A minibinder against archaeal transcription factor E

The target was transcription factor E from Candidatus Altarchaeota, possibly a single domain of it: MNKFAKDILKESMSKDHVTVMEKLEEPKHDEDIAEALGVKATIVRTILNDLHSKGLVKYERTKNEKTGWYTYLWKKREEKLADYIRGYLNERSEALRHELALAKDGMIITCGCTNLSVDDAQDVGFLCEKCEGTFREFDSSEAIKKLDEEIARIEKLLKKA

The starting design was a 63-residue minibinder: QSLREEIERLLRENPDNPKALIALNGELADMREQIPPDSEMGRFLGRAIWRAEDYLEEYAERQ

The two are predicted to dock like this:
Amino acid sequence: MNKFAKDILKESMSKDHVTVMEKLEEPKHDEDIAEALGVKATIVRTILNDLHSKGLVKYERTKNEKTGWYTYLWKKREEKLADYIRGYLNERSEALRHELALAKDGMIITCGCTNLSVDDAQDVGFLCEKCEGTFREFDSSEAIKKLDEEIARIEKLLKKA
Amino acid sequence: QSLREEIERLLRENPDNPKALIALNGELADMREQIPPDSEMGRFLGRAIWRAEDYLEEYAERQ
């Protein structure tokens, strides 16, 4: 798994998910992964279920005819990683654009100690309960700037995906 | 949803019943493979399978 894919998987899920994926360069049982990492099998099983839910891993199950229990041999689905990355980045971009639209359209007012929407301020009569100050328009420009920067970062990543 | 409640009941009521847990574990695995793994039920079934297997492993260790 290349560095770009590791970075995205770490951002979208966690460092631990990257580490488990890296242990699957060859097919492995969950107990073997847990031994290699020095952690409980229950932790590895949770991570494998998350990865499985995203289509990034698969398994072959075998029933032990004597006990009736299943054992699971896990395999990485390297071919699905590109689709996952593009899906994550597109969803992230859509979510950020939605937040940006709300930040541009929303009116937030502030007394210096408390920030409220106009609707919430109406519920308290436009008087801050803490400082007794009056409310004035809150400048959302910093939040908008941060959202624009993050969207630009995600769009650059989509070009590399 | 009522299926989730039934599965949780069976797990709660049978922590030391290997025959019931083996049967349930098999049914959960079959169901999991028939639904989208990224669905809410798919994720629930994944957790339920591991709970059943944890109980079976604990039972076997006490034998």
């Amino acid at each position: 798994m290349n560095k770009f894919a590791k970075d995205i998987l770490k951002e979208s899920m966690s460092k631990d998910h990257v580490t488990v994926m890296e242990k699957l360069e060859e097919p492995k049982h969950d107990e073997d992964i847990a031994e290699a990492l020095g952690v409980k099998a229950t932790i590895v099983r949770t991570i494998l279920n998350d990865l499985h839910s995203k289509g990034l891993v698969k398994y072959e199950r075998t029933k032990n005819e004597k006990t009736g229990w299943y054992t699971y041999l896990w395999k990485k689905r390297e071919e699905k990683l590109a689709d996952y990355i593009r899906g994550y980045l597109n969803e992230r971009s859509e979510a950020l654009r939605h937040e940006l639209a709300l930040a541009k359209d929303g009116m937030i007012i502030t007394c210096g100690c408390t920030n409220l929407s106009v609707d919430d301020a109406q519920d308290v009569g436009f008087l801050c309960e803490k400082c007794e100050g009056t409310f004035r328009e809150f400048d959302s420009s910093e939040a908008i700037k941060k959202l624009d920067e993050e969207i630009a970062r995600i769009e650059k990543l989509l070009k590399k995906a | 949803q009522s299926l989730r409640e039934e599965i949780e009941r069976l797990l709660r009521e049978n922590p030391d019943n290997p025959k019931a847990l083996i049967a349930l574990n098999g049914e959960l695995a079959d169901m999991r493979e028939q639904i989208p793994p990224d669905s809410e039920m798919g994720r629930f079934l994944g957790r339920a399978i591991w709970r059943a297997e944890d109980y079976l492993e604990e039972y076997a260790e006490r034998q």

The site combined a helical surface of the target, including E31, T42, R45, T46, N49, H52 and S53, with strands bearing Y59, R61, W69, Y70 and Y72. The binder faced it with its second and third helices and the loop between them. All structures and outcomes here were computed, and none rests on a binding measurement. Each trial was made from, and compared with, the incumbent, meaning the best design up to that point.

Trial 1. E33Q+L56F altered a binder glutamate that lay against target R61 in a salt bridge, and a leucine that rested on target W69. The variant ranked worse, and no reliable binding mode emerged. Loss of the charge facing R61 or crowding at W69 could have been responsible, but the mutations were not tested separately.

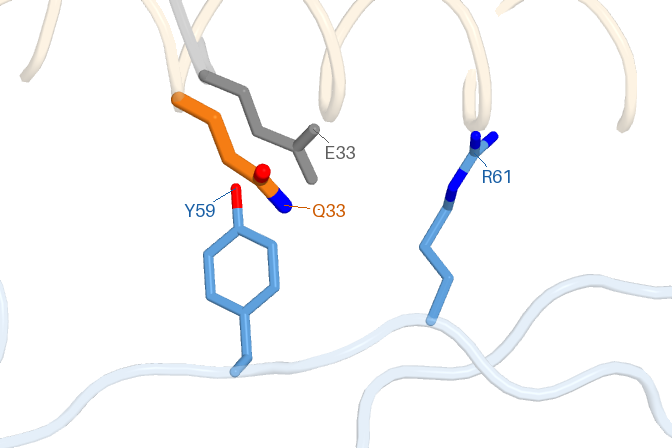
Close-up of E33Q with target Y59 and R61, showing the old side chain in gray, the new one in orange and target residues in blue. Dashes in these pictures mark polar contacts in a single prediction; the discussion ignores those that don't recur across predictions.

Trial 2. E53Q neutralized a binder glutamate that only grazed target Y70 and Y72. Predicted binding was stronger, and the variant became the incumbent. Q53 made light contact with target R45, W69 and Y70. Binder N25 gained a hydrogen bond to target Y72, while binder E33 gained one to Y59 and ceased to pack against R61. An amide probably cost less than a carboxylate to shield from water beside these aromatic rings.

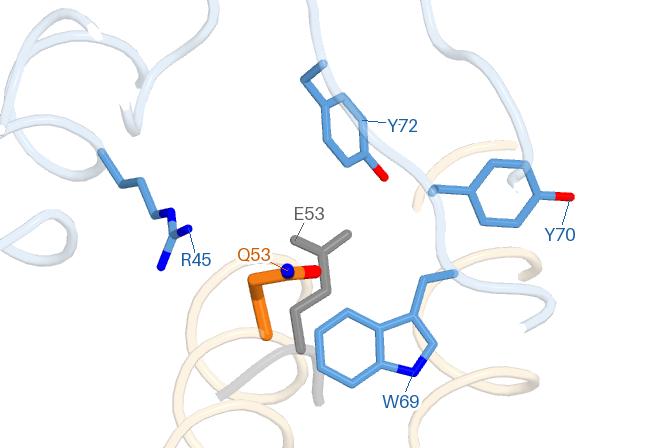
Close-up of E53Q with target R45, W69, Y70 and Y72.

Trial 3. N25I replaced the binder asparagine that was hydrogen-bonded to target Y72. It came out far behind in the prediction, with no dependable placement on the target. Isoleucine cannot hydrogen-bond through its side chain, and its branched shape may also have fitted poorly.

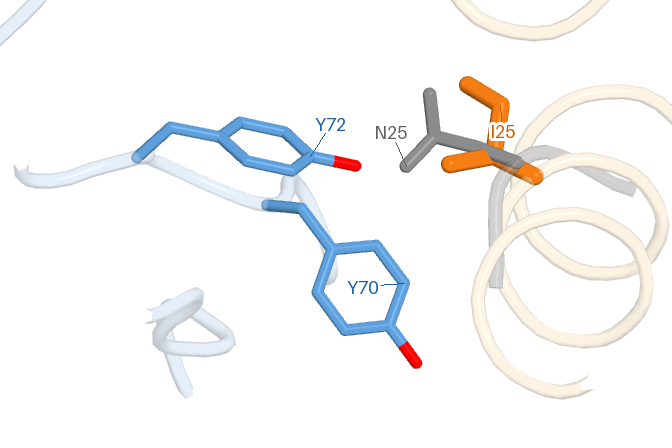
Close-up of N25I with target Y70 and Y72.

Trial 4. I49G removed a binder side chain that just brushed target Y72. The mutation was expected to reduce affinity greatly, and the complex became uncertain. So faint a contact hardly explained the loss. Glycine may instead have destabilized the third helix or left a cavity within the binder.

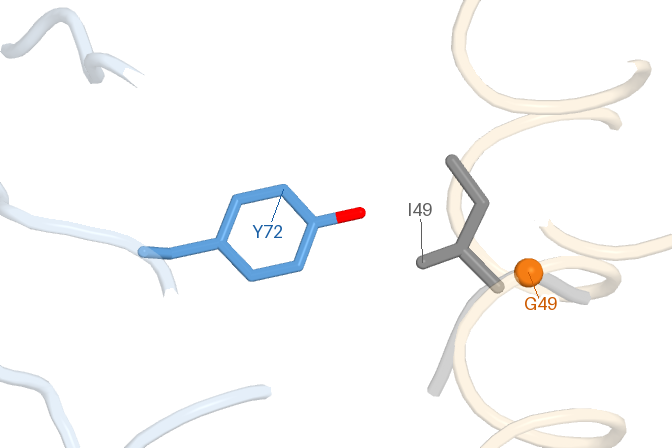
Close-up of I49G with target Y72.

Trial 5. R32V shortened a binder arginine that hydrogen-bonded to target N49 and leaned on H52. Predicted binding was much weaker, and no clear arrangement of the chains was found. Valine presumably lacked both the reach and the hydrogen-bond donors to serve this polar patch.

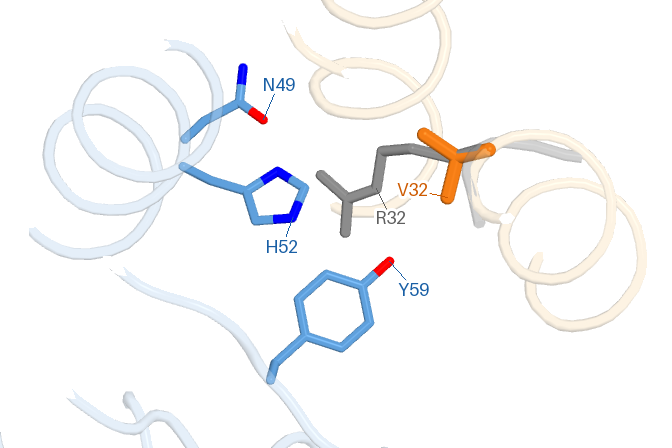
Close-up of R32V with target N49, H52 and Y59.

Trial 6. E33T+E57V removed two acidic side chains from the binder. E33 had packed against and hydrogen-bonded to target Y59 and paired with R61, while E57 had paired with target R45, close to the like charge of E31. The variant ranked far worse and could not be placed with confidence. Any relief of repulsion was apparently outweighed by the loss of salt bridges, though neither mutation could be singled out.

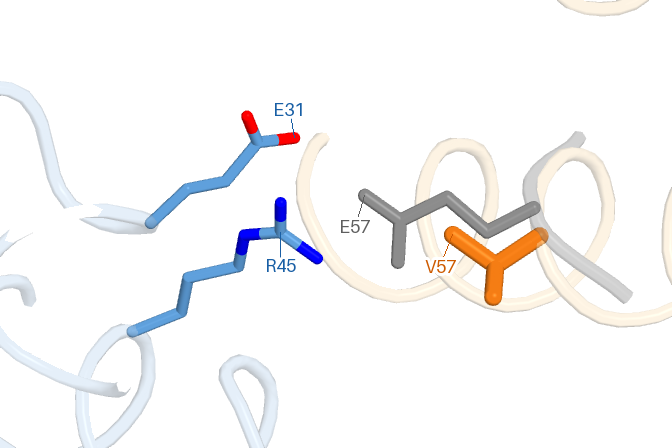
Close-up of E57V with target E31 and R45, the variant superposed on the earlier design's pose.

Trial 7. P37W put a large aromatic residue in the binder's loop, where proline sat against target H52. It came out well behind in the prediction, leaving the binding mode unresolved. The indole may have been too bulky, or the loop may have relied on proline's rigidity.

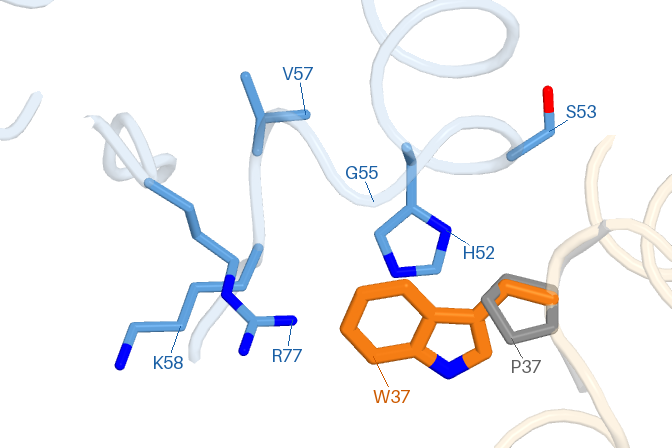
Close-up of P37W with target H52, S53, G55, V57, K58 and R77.

Trial 8. A29G+E33D trimmed two binder residues facing target R61. A29 had packed against that arginine, and E33 had formed a salt bridge with it while also engaging target Y59. The pair was expected to enhance affinity and was carried forward. G29 made a backbone hydrogen bond to R61, and D33 kept the salt bridge and the hydrogen bond to Y59. Binder I49 settled against target Y72, although binder N25 lost its bond to that tyrosine and R32 its packing on target H52. The smaller residues may have let the helix approach more closely, but their separate contributions were unknown.

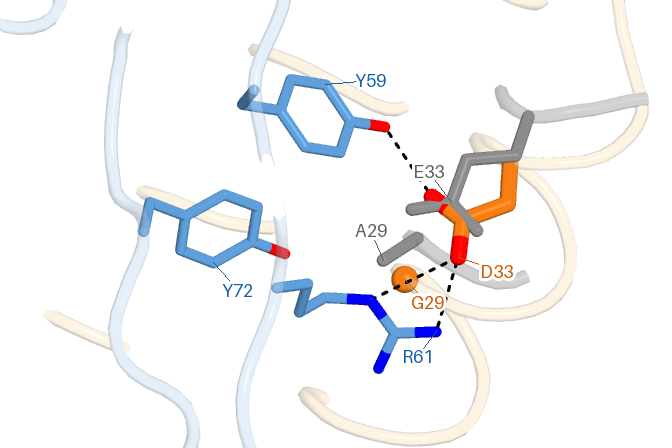
Close-up of A29G+E33D with target Y59, R61 and Y72.

Trial 9. G26V+E57Y changed a binder glycine that lay at the fringe of target R61 and Y70, and the glutamate that paired with target R45 near E31. Predicted binding was far weaker, with no trustworthy model of the complex. Valine may have obstructed a close approach, and tyrosine could not supply the salt bridge. Either might have sufficed.

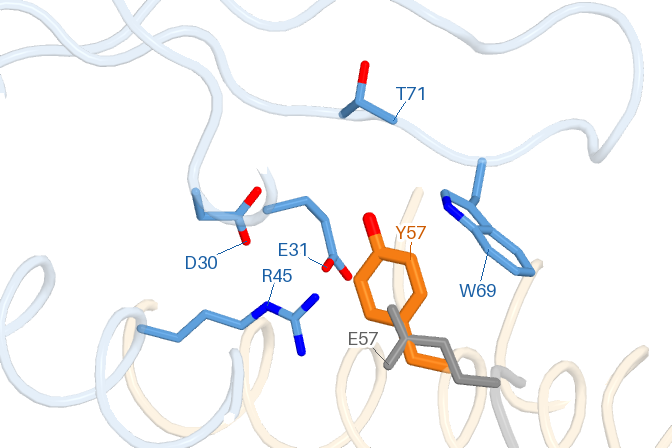
Close-up of E57Y with target D30, E31, R45, W69 and T71.

Trial 10. G46N added a side chain where the binder's backbone hydrogen-bonded to target N49. The variant ranked much worse. N46 packed against N49 and hydrogen-bonded to target H52, but binder G29 lost its bond to target R61, and binder R32 lost its hold on N49 and Y59. The added bulk probably displaced the binder, costing more than the new contacts returned.

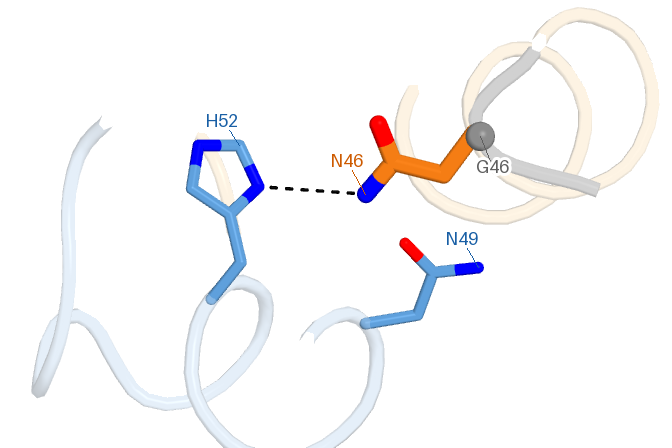
Close-up of G46N with target N49 and H52.

Trial 11. D33V+G46R replaced the binder aspartate that engaged target Y59 and R61, together with the glycine whose backbone bonded to target N49. This pair was expected to reduce affinity sharply, and its position on the target was uncertain. A lost carboxylate and crowding at N49 were both plausible causes.

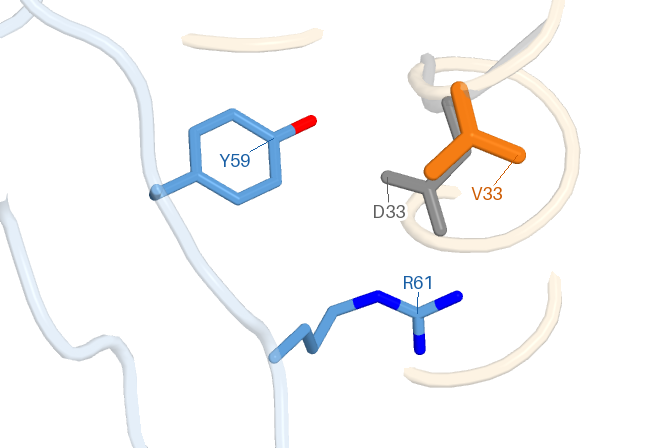
Close-up of D33V with target Y59 and R61, the variant overlaid on the earlier design's pose.

Trial 12. G29I+R47Y altered the binder glycine whose backbone bonded to target R61, and an arginine that scarcely reached target N49. The variant came out far behind in the prediction and gave no convincing complex. Isoleucine may not have fitted where alanine and glycine had, although an effect of the tyrosine could not be excluded.

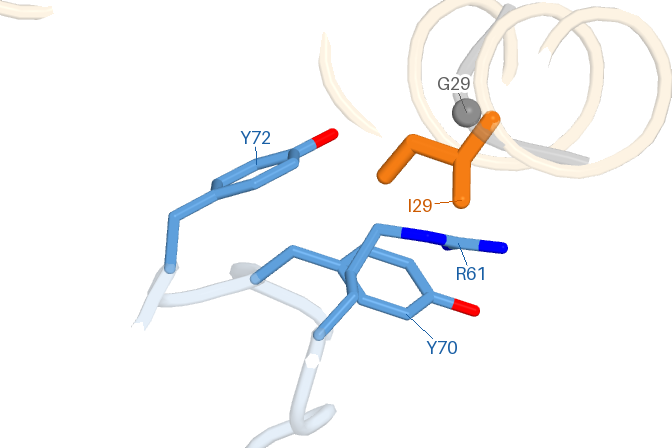
Close-up of G29I with target R61, Y70 and Y72, the variant superposed on the earlier design's pose.

Trial 13. D33A cut the binder aspartate back to a methyl group, removing the partner of target Y59 and R61. Predicted binding was much weaker, and no well-defined pose remained. Because alanine adds no bulk and suits a helix, the result pointed to the carboxylate itself as important.

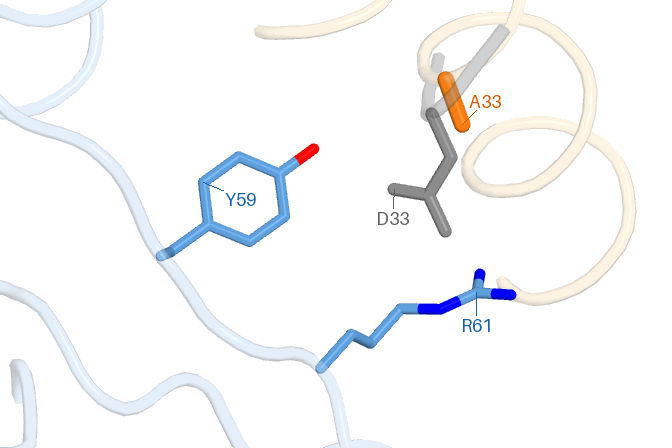
Close-up of D33A with target Y59 and R61.

Trial 14. D33I offered a larger hydrophobic side chain in place of the same aspartate, with its hydrogen bond to target Y59 and salt bridge to R61. It ranked far worse, again without a reliable pose. Nonpolar surface appeared to be no substitute for an acid facing a hydroxyl and a guanidinium group.

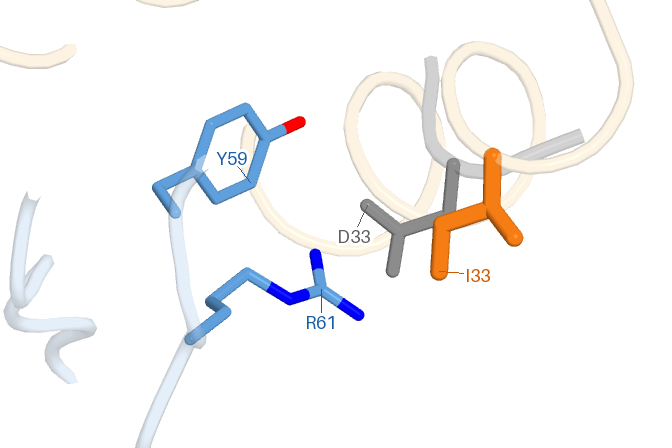
Close-up of D33I with target Y59 and R61.

Trial 15. P37I exchanged the binder's loop proline, which rested on target H52, for a branched aliphatic residue. The mutation was expected to reduce affinity substantially. I37 still packed against H52, but hydrogen bonds vanished from binder G29 to target R61 and from binder G46 and W50 to target N49. Together with P37W, this suggested that proline helped to position the neighbouring helices.

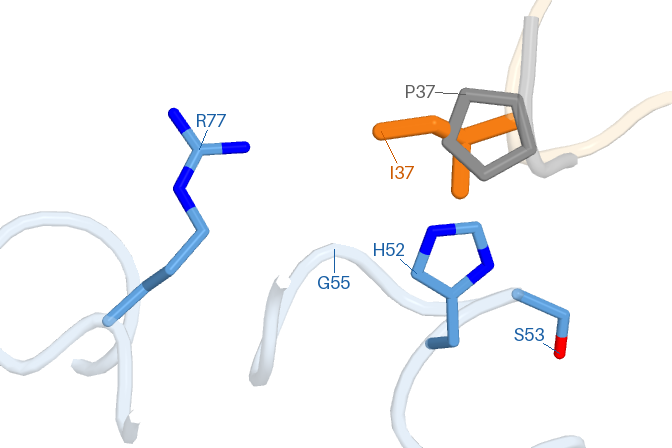
Close-up of P37I with target H52, S53, G55 and R77.

Trial 16. W50Q replaced a binder tryptophan that lay against target R45 and Y72 and hydrogen-bonded to N49. The variant came out far ahead in the prediction and became the incumbent. Q50 kept the packing on R45 and hydrogen-bonded to target T46 and to both the side chain and backbone of T42. Binder N25 now nestled against target W69 and Y70 and bonded to the backbone of Y70, while binder G29 lost its bond to R61. A slender amide probably matched this polar helix face better than an indole and allowed the binder to reseat.

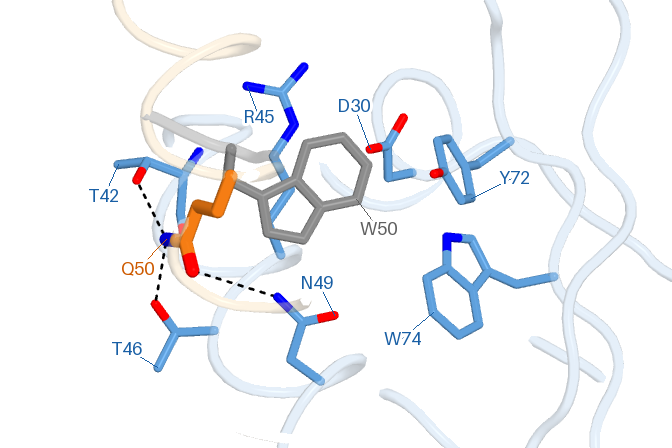
Close-up of W50Q with target D30, T42, R45, T46, N49, Y72 and W74.

Trial 17. D33E lengthened the binder acid that engaged target Y59 and R61 by one methylene group. Predicted binding was far weaker. E33 made no consistent contact with the target, binder I22 and N25 came away from target W69, and N25 also left Y70. Glutamate had served here in earlier designs, so the preferred length apparently depended on context, perhaps on the seating adopted with G29 and Q50.

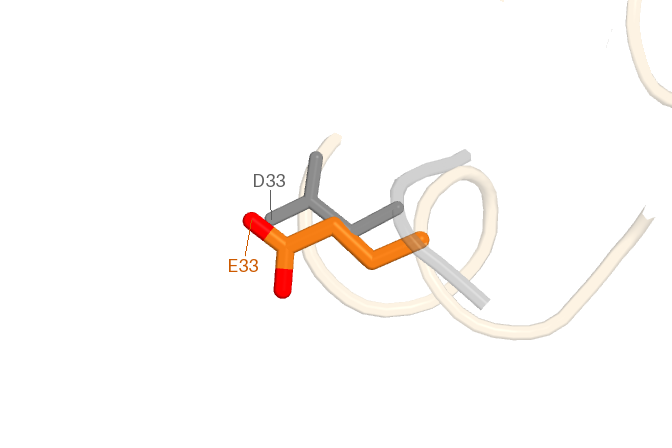
Close-up of D33E, with the earlier binder superposed on the new pose and no target residue near enough to draw.

Trial 18. P37L+Q50S changed the binder proline lying on target H52, and the glutamine that bonded to target T42 and T46 and packed against R45. The variant ranked worse. L37 retained the H52 contact, and S50 packed against R45 and bonded to target N49, but the bonds to the threonines disappeared, as did the packing of binder N25 on target Y70. Serine was probably too short to replace glutamine, though the loop mutation may have shared in the loss.

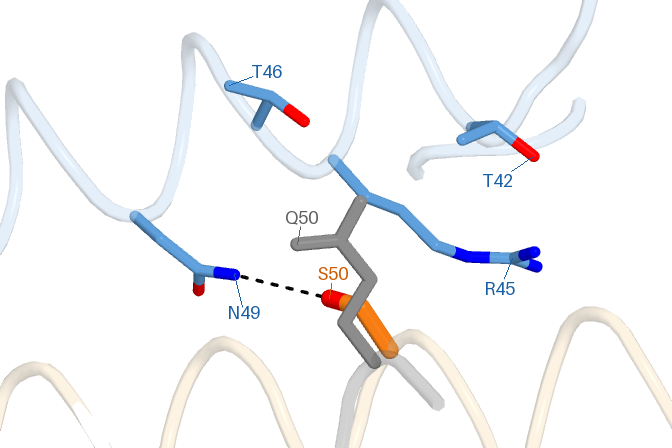
Close-up of Q50S with target T42, R45, T46 and N49.

The best design overall was that of trial 16, which carried A29G+E33D+W50Q+E53Q. It ranked far better than the starting design, and its interface was predicted with confidence.

Its sequence was: QSLREEIERLLRENPDNPKALIALNGELGDMRDQIPPDSEMGRFLGRAIQRAQDYLEEYAERQ

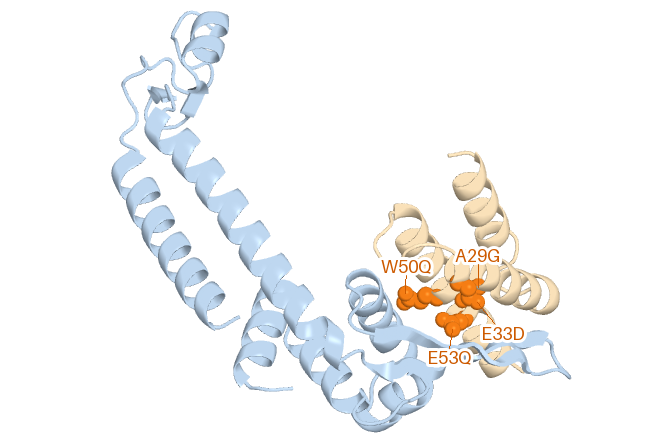
The whole final complex, with the target in pale blue, the binder in pale orange and the side chains that differ from the start as orange spheres.

Against this target, the predictions favored polar side chains of well-matched length. On the binder's second helix, they favored an acid at 33 for target Y59 and R61, specifically aspartate in the final setting, arginine at 32 for target N49 and H52, and asparagine at 25 beside target W69 and Y70. On the third helix, they favored glutamine at 50 for target T42 and T46, and neutral glutamine at 53 against target R45 and W69. Binder D30 paired with target R61, and binder D54 and E57 with R45, although none of these acids was tested alone.

The modelled nonpolar contacts came chiefly from binder I22 and L56 on target W69, I49 on Y72, and P37 on H52. The predictions favored keeping proline at 37, isoleucine at 49 and glycine at 46, with more tentative support for small residues at 26 and 29. They disfavored added bulk where the binder's backbone approached the target, and hydrophobic replacements for the polar residues at 25, 32 and 33.